The target was a ribonuclease H from Leotiomyceta.

Target sequence: MVYGINLYADGGCRGNGNGQPGAIGAAAVLFKKRPGRWRSKHSVALPRNPPPTNQCAELTAVILALSKALEEYDKMLTQPRFDVTIHVDSKYAIGCMTEWIHKWRRNGWTNQRGEPVANRDLIMKASALDQRLKQLGSVYYQWIPRDENWRADQLCNENMDRQPIYI

Starting nanobody, numbered sequentially along its chain: EVQLVESGGGLVQAGGSLRLFCAASGFPVFIYSMAWLRQAPGKRREWVALIDVLGTTYYADSVKDRFTISRDNAKNTVSLQMNSLKPEDTAIYFCARVVGGEPRLWGQGTQVTVSS

Modelled complex:
């Protein structure tokens, strides 16, 4: 028996100017268990130190989706084959998880200059979650346009609206 | 090698505090739900606390507001802070890796004894 889950995730930032304190970020995930009804909604604030970037928020959204998928699997009374599709509007996040991750796993997470890849710790966390899910079934990363991901975007904005402001 | 090793147990007076540690090797703790369970002499093993992959925590009613489960991903450990200890908290405490709502990997346990 195969069980499929579709998750929609988004990450975003406000005030992400170069080196400026006060940037904030959030990531969100939603999933449908059945057509026509959103089953679960979850969002998190990104750490403020160091100030978040759009790439950090996008990777955090992937981590949140992978973590949510594992939590849903761990609630099941049986252990079916588990097929996960993660929908995001970030080509950067998809590139990390589907193209570049294979090389990075082999070379110890370094770029061509021998330095740690950008966002190394976030990508390593996503990789560990992805690898556990791939032992249970398949993980697919599906790009979607931003206007098709508006519910995840809305959750990010609602989270950031609730975050304390700097004064 | 996949294993869990508990530590931090001992003898403590009622009303006291103790912190347990669970060191995991062979896997990162953050990709699994992790739990503490306990077994008092002559009793069945019971759930104490759980931290899931999202970081959400759950507690047995008997320890709620007294015990705190936490996770340190950098040290690859799970901790149980136990405050306001009672003699009925006396047990062997086990760290477990949880899949499908069931503990699938255990440590050897650490003894906690609370004297009145």

All structures and binding outcomes described here were predicted by computation, and none was measured.

## Trial 1: Y32F and V99M

In the starting binder, Tyr32 of CDR1 lay against target Arg132, while Val99 of CDR3 grazed target Tyr73, Asp74, Gln79 and Arg132. Replacing both weakened predicted binding. The variant could not be placed confidently on the target, and the effect of the lost hydroxyl could not be separated from that of the longer methionine.

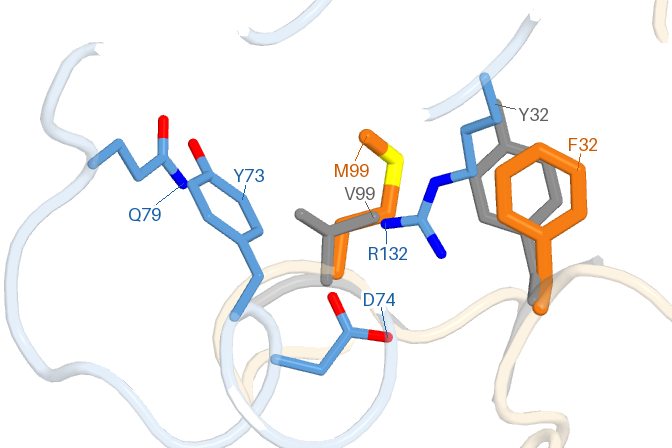
Y32F and V99M overlaid on the parent's pose, with old side chains in gray, new ones in orange, and target Tyr73, Asp74, Gln79 and Arg132 in blue. The close-ups each come from a single predicted structure, whose polar contacts are dashed; only those that persist from model to model count as bonds in the text.

## Trial 2: Y32G

This replacement removed the binder side chain that rested on target Arg132. Predicted affinity fell sharply, and no reliable pose emerged. The ring probably provided a useful surface for the arginine, and glycine may also have loosened CDR1.

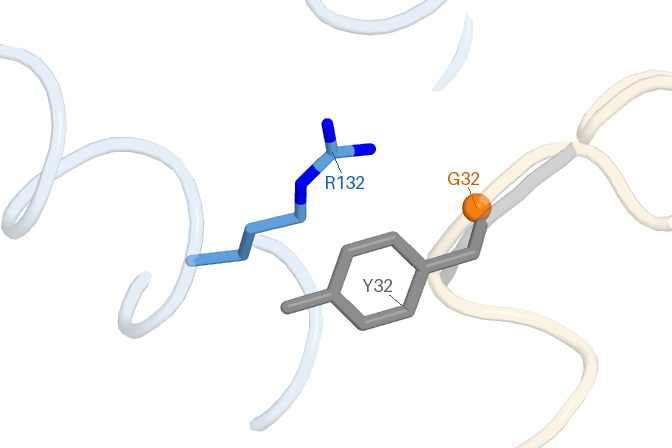
Y32G overlaid on the parent's pose beside target Arg132.

## Trial 3: V53H and G101K

Binder Val53, in CDR2, touched target Ser67 and Leu70, and Gly101, in CDR3, shared a main-chain hydrogen bond with target Asp74. The variant scored far below the parent. Its placement was uncertain; a polar histidine may have suited the surface around Leu70 poorly, although neither replacement was tested alone.

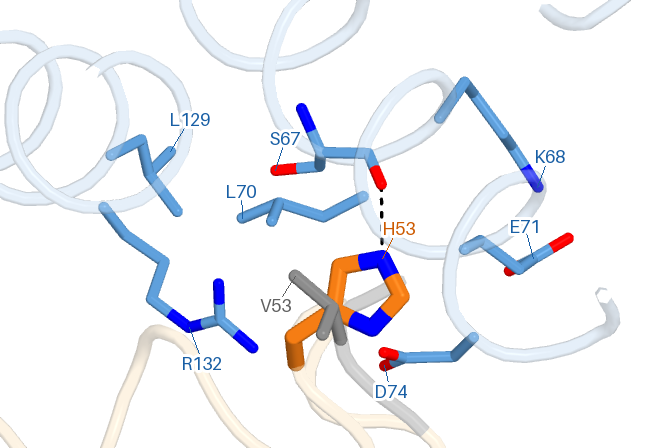
V53H with target residues including Ser67, Leu70 and Glu71.

## Trial 4: D52K

Asp52 of the binder's CDR2 sat against target Glu71, bringing two negative charges together. With lysine there, predicted affinity rose greatly, and the variant became the parent.

Lys52 kept the contact with Glu71, although it lay near the similarly charged target Lys75. Binder Val53 left target Leu70 and gained packing and a backbone hydrogen bond with Glu71, while binder Leu54 reached target His42. Relief of the repulsion between carboxylates was the likeliest reason for the gain.

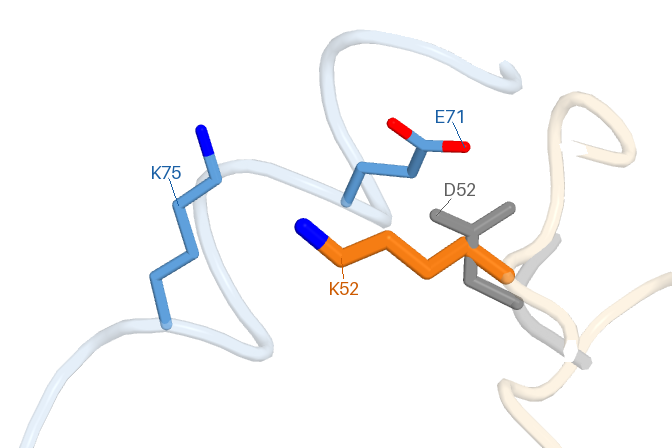
D52K with target Glu71 and Lys75.

## Trial 5: F30I and G100I

The binder's Phe30, in CDR1, covered target Lys125, Ala128 and Leu129, and its Gly100 formed a main-chain hydrogen bond with target Asp74. Introducing isoleucine at both sites gave a much poorer predicted binder, with no dependable pose. Either the loss of aromatic packing or a branched residue constraining CDR3 could have been responsible.

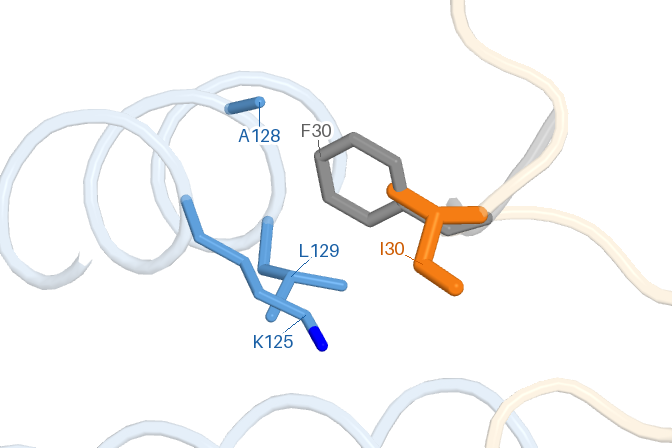
F30I overlaid on the parent's pose near target Lys125, Ala128 and Leu129.

## Trial 6: P28D and L54F

Binder Pro28 only brushed target Ala128, whereas Leu54 nestled among target His42, Leu64, Ser67, Lys68 and Glu71, with a backbone hydrogen bond to the last. The modelled interface deteriorated severely. Without a trustworthy pose, crowding by the phenyl ring and altered CDR1 shape both remained possible causes.

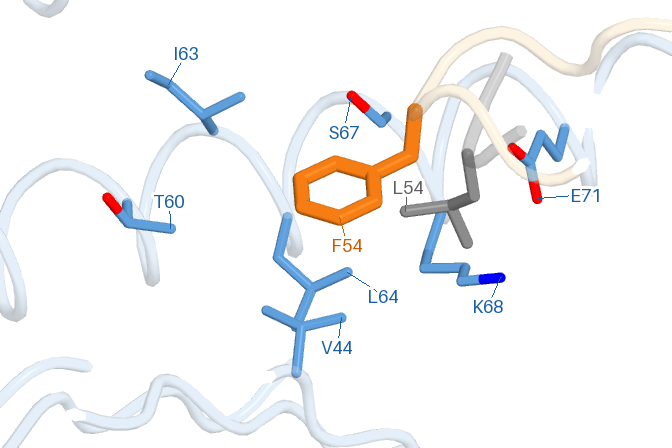
L54F with target residues including Leu64, Ser67, Lys68 and Glu71.

## Trial 7: Y32S

A small polar serine took the place of binder Tyr32, whose side chain met target Arg132. The variant scored below the parent.

Ser32 found no stable partner. Backbone hydrogen bonds from binder Ile31 to Arg132 and from binder Gly100 to target Asp74 disappeared. Binder Lys52 no longer lay near target Lys75, but binder Arg97 now approached the positive Arg132. The tyrosine therefore seemed to support contacts beyond its own.

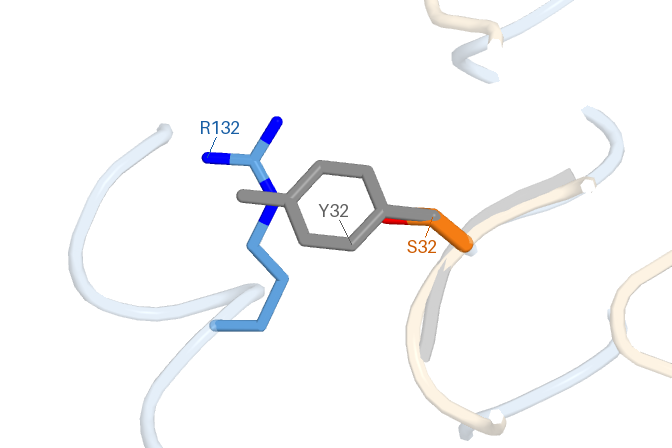
Y32S with target Arg132.

## Trial 8: V53M and R104T

In the parent, Val53 contacted target Ser67 and Glu71, with a backbone hydrogen bond to the latter, and Arg104 of CDR3 skimmed target Gln79. Predicted binding was much weaker after both were replaced.

Met53 retained the Glu71 interactions and exchanged Ser67 for target Leu70, while Thr104 made no lasting contact. These modest changes did not explain so large a loss.

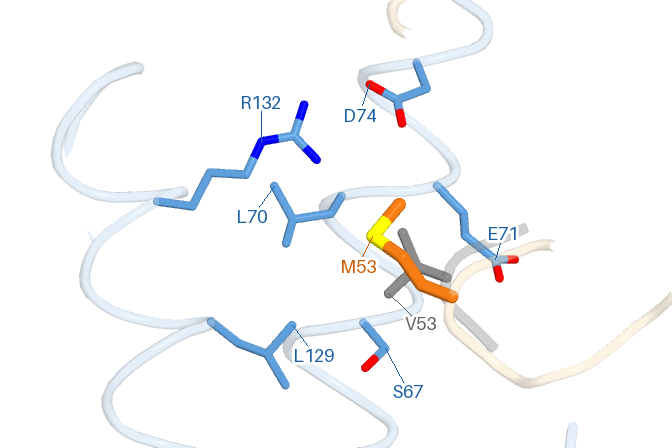
V53M with target residues including Ser67, Leu70 and Glu71.

## Trial 9: P28E and S33D

Two lightly engaged CDR1 residues became acidic: Pro28, beside target Ala128, and Ser33, beside target Asp74. Predicted affinity fell steeply. No pose was convincing, but repulsion between the new Asp33 and Asp74 was a plausible cause, as was the loss of the proline.

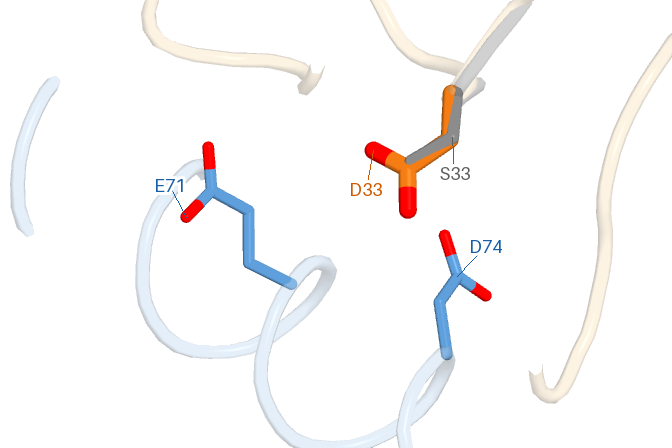
S33D overlaid on the parent's pose near target Glu71 and Asp74.

## Trial 10: G55H and G100L

Binder Gly55, in CDR2, scarcely reached target Glu71, and Gly100 bonded to the main chain of target Asp74. Giving both side chains produced a poorer predicted binder.

His55 remained marginal, whereas Leu100 met target Tyr73, Met76 and Gln79 and still made a backbone hydrogen bond to Asp74. The added packing brought no net benefit, perhaps because one of the loops depended on glycine's conformational freedom.

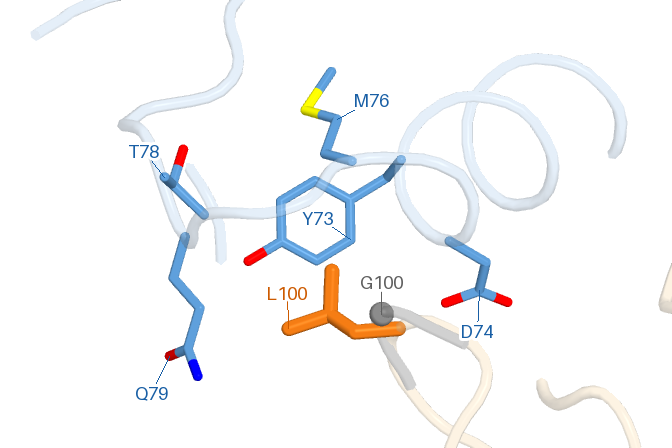
G100L with target residues including Tyr73, Asp74, Met76 and Gln79.

## Trial 11: I31M and S33K

Ile31 of CDR1 pressed against target Ala128, Leu129 and Arg132 and made a backbone hydrogen bond to that arginine; binder Ser33 lightly touched target Asp74. The pair of replacements scored far below the parent and left the pose unresolved. Flexible methionine may have fitted the helix less well, or lysine may have been too large for its site.

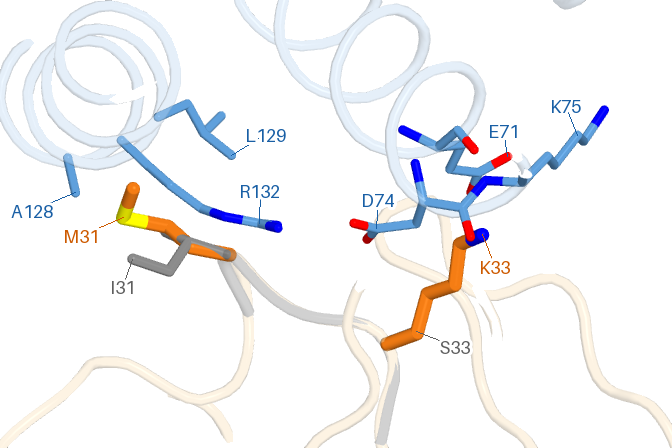
I31M and S33K overlaid on the parent's pose, with target residues including Asp74, Ala128, Leu129 and Arg132.

## Trial 12: F30L

Leucine replaced binder Phe30, which lay across target Lys125, Ala128 and Leu129. The modelled interface deteriorated markedly, and the binder could not be positioned reliably. Because leucine is also nonpolar, the broad, flat shape of the ring appeared to matter in addition to its hydrophobicity.

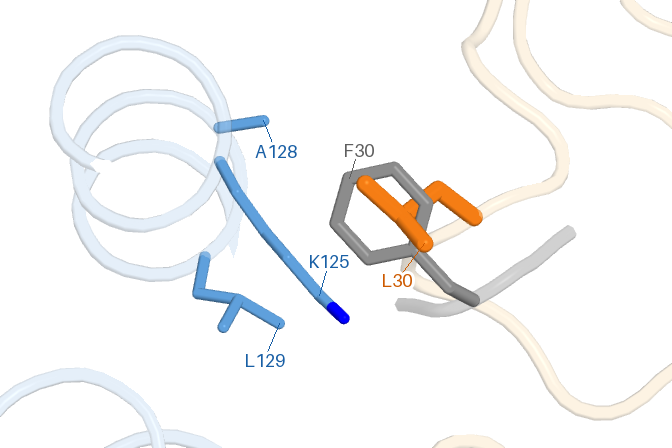
F30L with target Lys125, Ala128 and Leu129.

## Trial 13: Y32P

Binder Tyr32, the neighbour of target Arg132, was exchanged for proline. Predicted binding became far weaker, with no well-defined complex. Besides removing the aromatic surface, proline restricts the backbone and may have distorted CDR1.

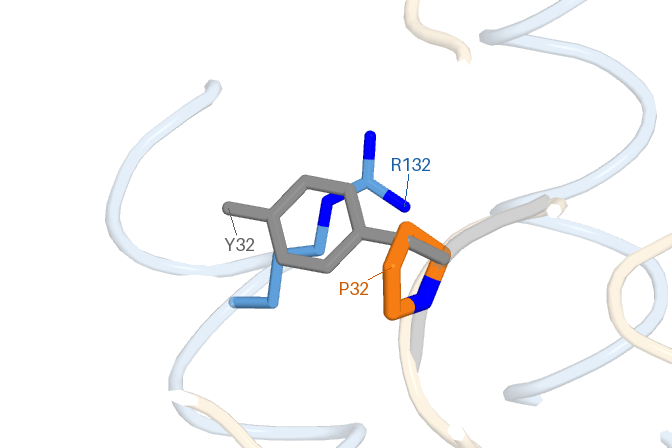
Y32P overlaid on the parent's pose beside target Arg132.

## Trial 14: Y32W and L54I

This trial enlarged the binder ring facing target Arg132 and altered the branching of Leu54, which contacted target His42, Leu64, Ser67, Lys68 and Glu71. A large fall in predicted affinity followed, and the pose was uncertain. Both replacements preserved chemical class, suggesting that at least one site required a particular shape.

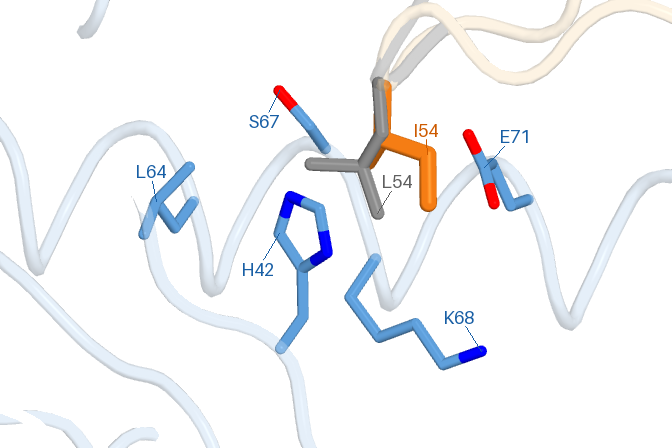
L54I overlaid on the parent's pose near target His42, Leu64, Ser67, Lys68 and Glu71.

## Trial 15: V53L and G101R

Binder Val53 lay against target Ser67 and Glu71, and Gly101 was hydrogen-bonded to the backbone of target Asp74. The modelled interface improved, and both replacements were carried forward.

Leu53 added target Leu70 while keeping the valine's contacts, including the backbone hydrogen bond to Glu71. Arg101 preserved the Asp74 bond, formed another to the backbone of target Lys75 and leaned on target Leu77. Each apparently extended the interface without sacrificing its existing contacts, although their separate contributions were unknown.

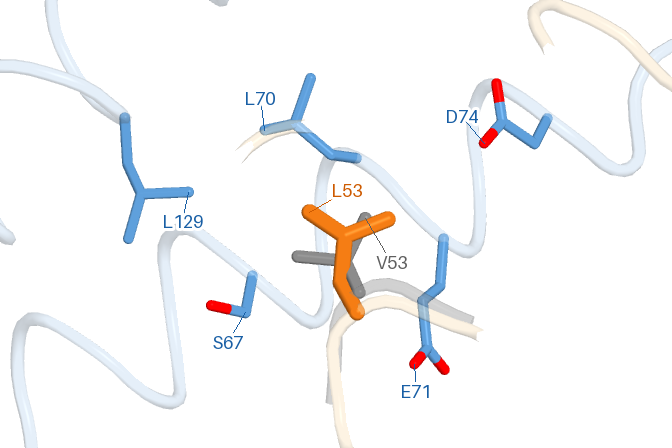
V53L with target residues including Ser67, Leu70 and Glu71.

## Trial 16: Y32R

In the new parent, arginine replaced Tyr32 opposite target Arg132. The result was a much poorer predicted binder that lacked a credible pose. Loss of the ring was probably compounded by placing two positive charges together.

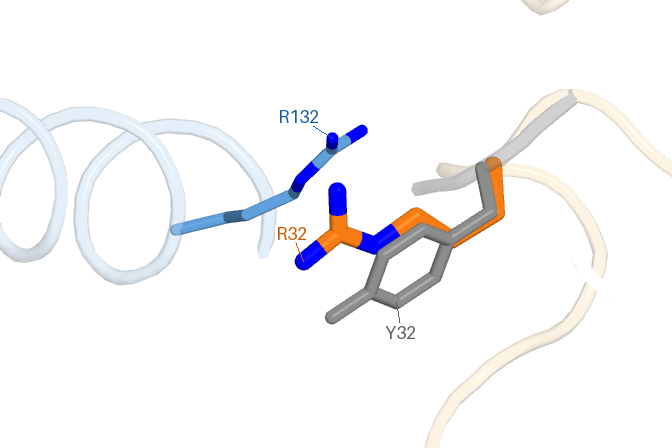
Y32R overlaid on the parent's pose beside target Arg132.

## Trial 17: K52Y and L53I

Binder Lys52 touched target Glu71, while Leu53 contacted target Ser67, Leu70 and Glu71. Predicted binding was stronger with both replaced, and the variant was retained.

Tyr52 spread across target Glu71, Asp74 and Lys75. Ile53 kept Ser67 and Leu70 but lost its packing and hydrogen bond with Glu71. Elsewhere, binder Ser33 settled against Asp74 and binder Gly100 gained a backbone hydrogen bond to target Gln79, whereas binder Leu54 lost target Leu64 and binder Arg101 lost its bond to Lys75. The tyrosine's wider coverage may have helped, although it was not tested alone; a positive charge at position 52 was evidently dispensable.

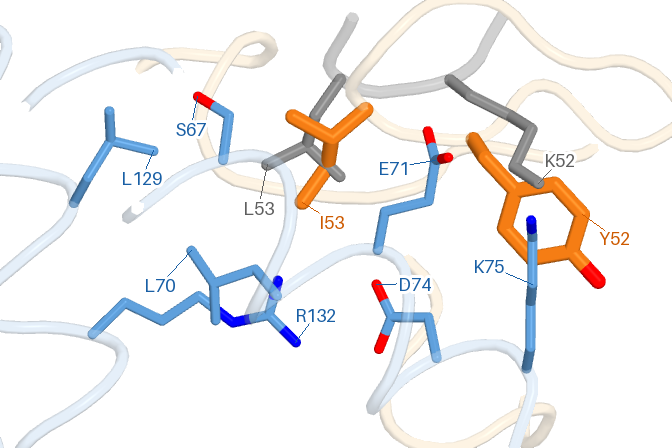
K52Y and L53I with target residues including Ser67, Leu70, Glu71, Asp74 and Lys75.

## What the predictions favored

The best design came from trial 17. It differed from the starting nanobody by D52Y, V53I and G101R, scored far above it, and had a confidently predicted interface.

Final sequence: EVQLVESGGGLVQAGGSLRLFCAASGFPVFIYSMAWLRQAPGKRREWVALIYILGTTYYADSVKDRFTISRDNAKNTVSLQMNSLKPEDTAIYFCARVVGREPRLWGQGTQVTVSS

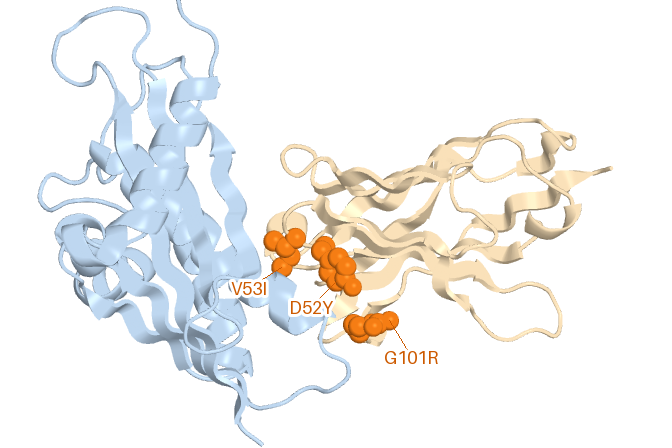
The final complex, with the target in pale blue, the binder in pale orange and side chains that differ from the start as orange spheres.

In CDR1, the predictions favored keeping Phe30, Ile31 and Tyr32 against the target helix running through Lys125 to Arg132. The evidence was clearest for the two aromatic residues, where every single replacement lowered predicted affinity. In CDR2, they favored a non-acidic residue at position 52 facing target Glu71, either lysine or, together with Ile53, tyrosine. A branched aliphatic residue suited position 53, beside target Ser67 and Leu70, and leucine remained at 54. In CDR3, Gly100 and Arg101 made backbone hydrogen bonds to target Asp74, with the long arginine side chain lying along target Lys75, Met76 and Leu77.

The predictions argued most directly against a negative charge at binder position 52 and against removing the ring at 30 or 32. More tentatively, because these replacements were only tried in pairs, they disfavored acidic residues at 28, charged residues at 33, histidine or methionine at 53, a reshaped side chain at 54 and bulk at 100.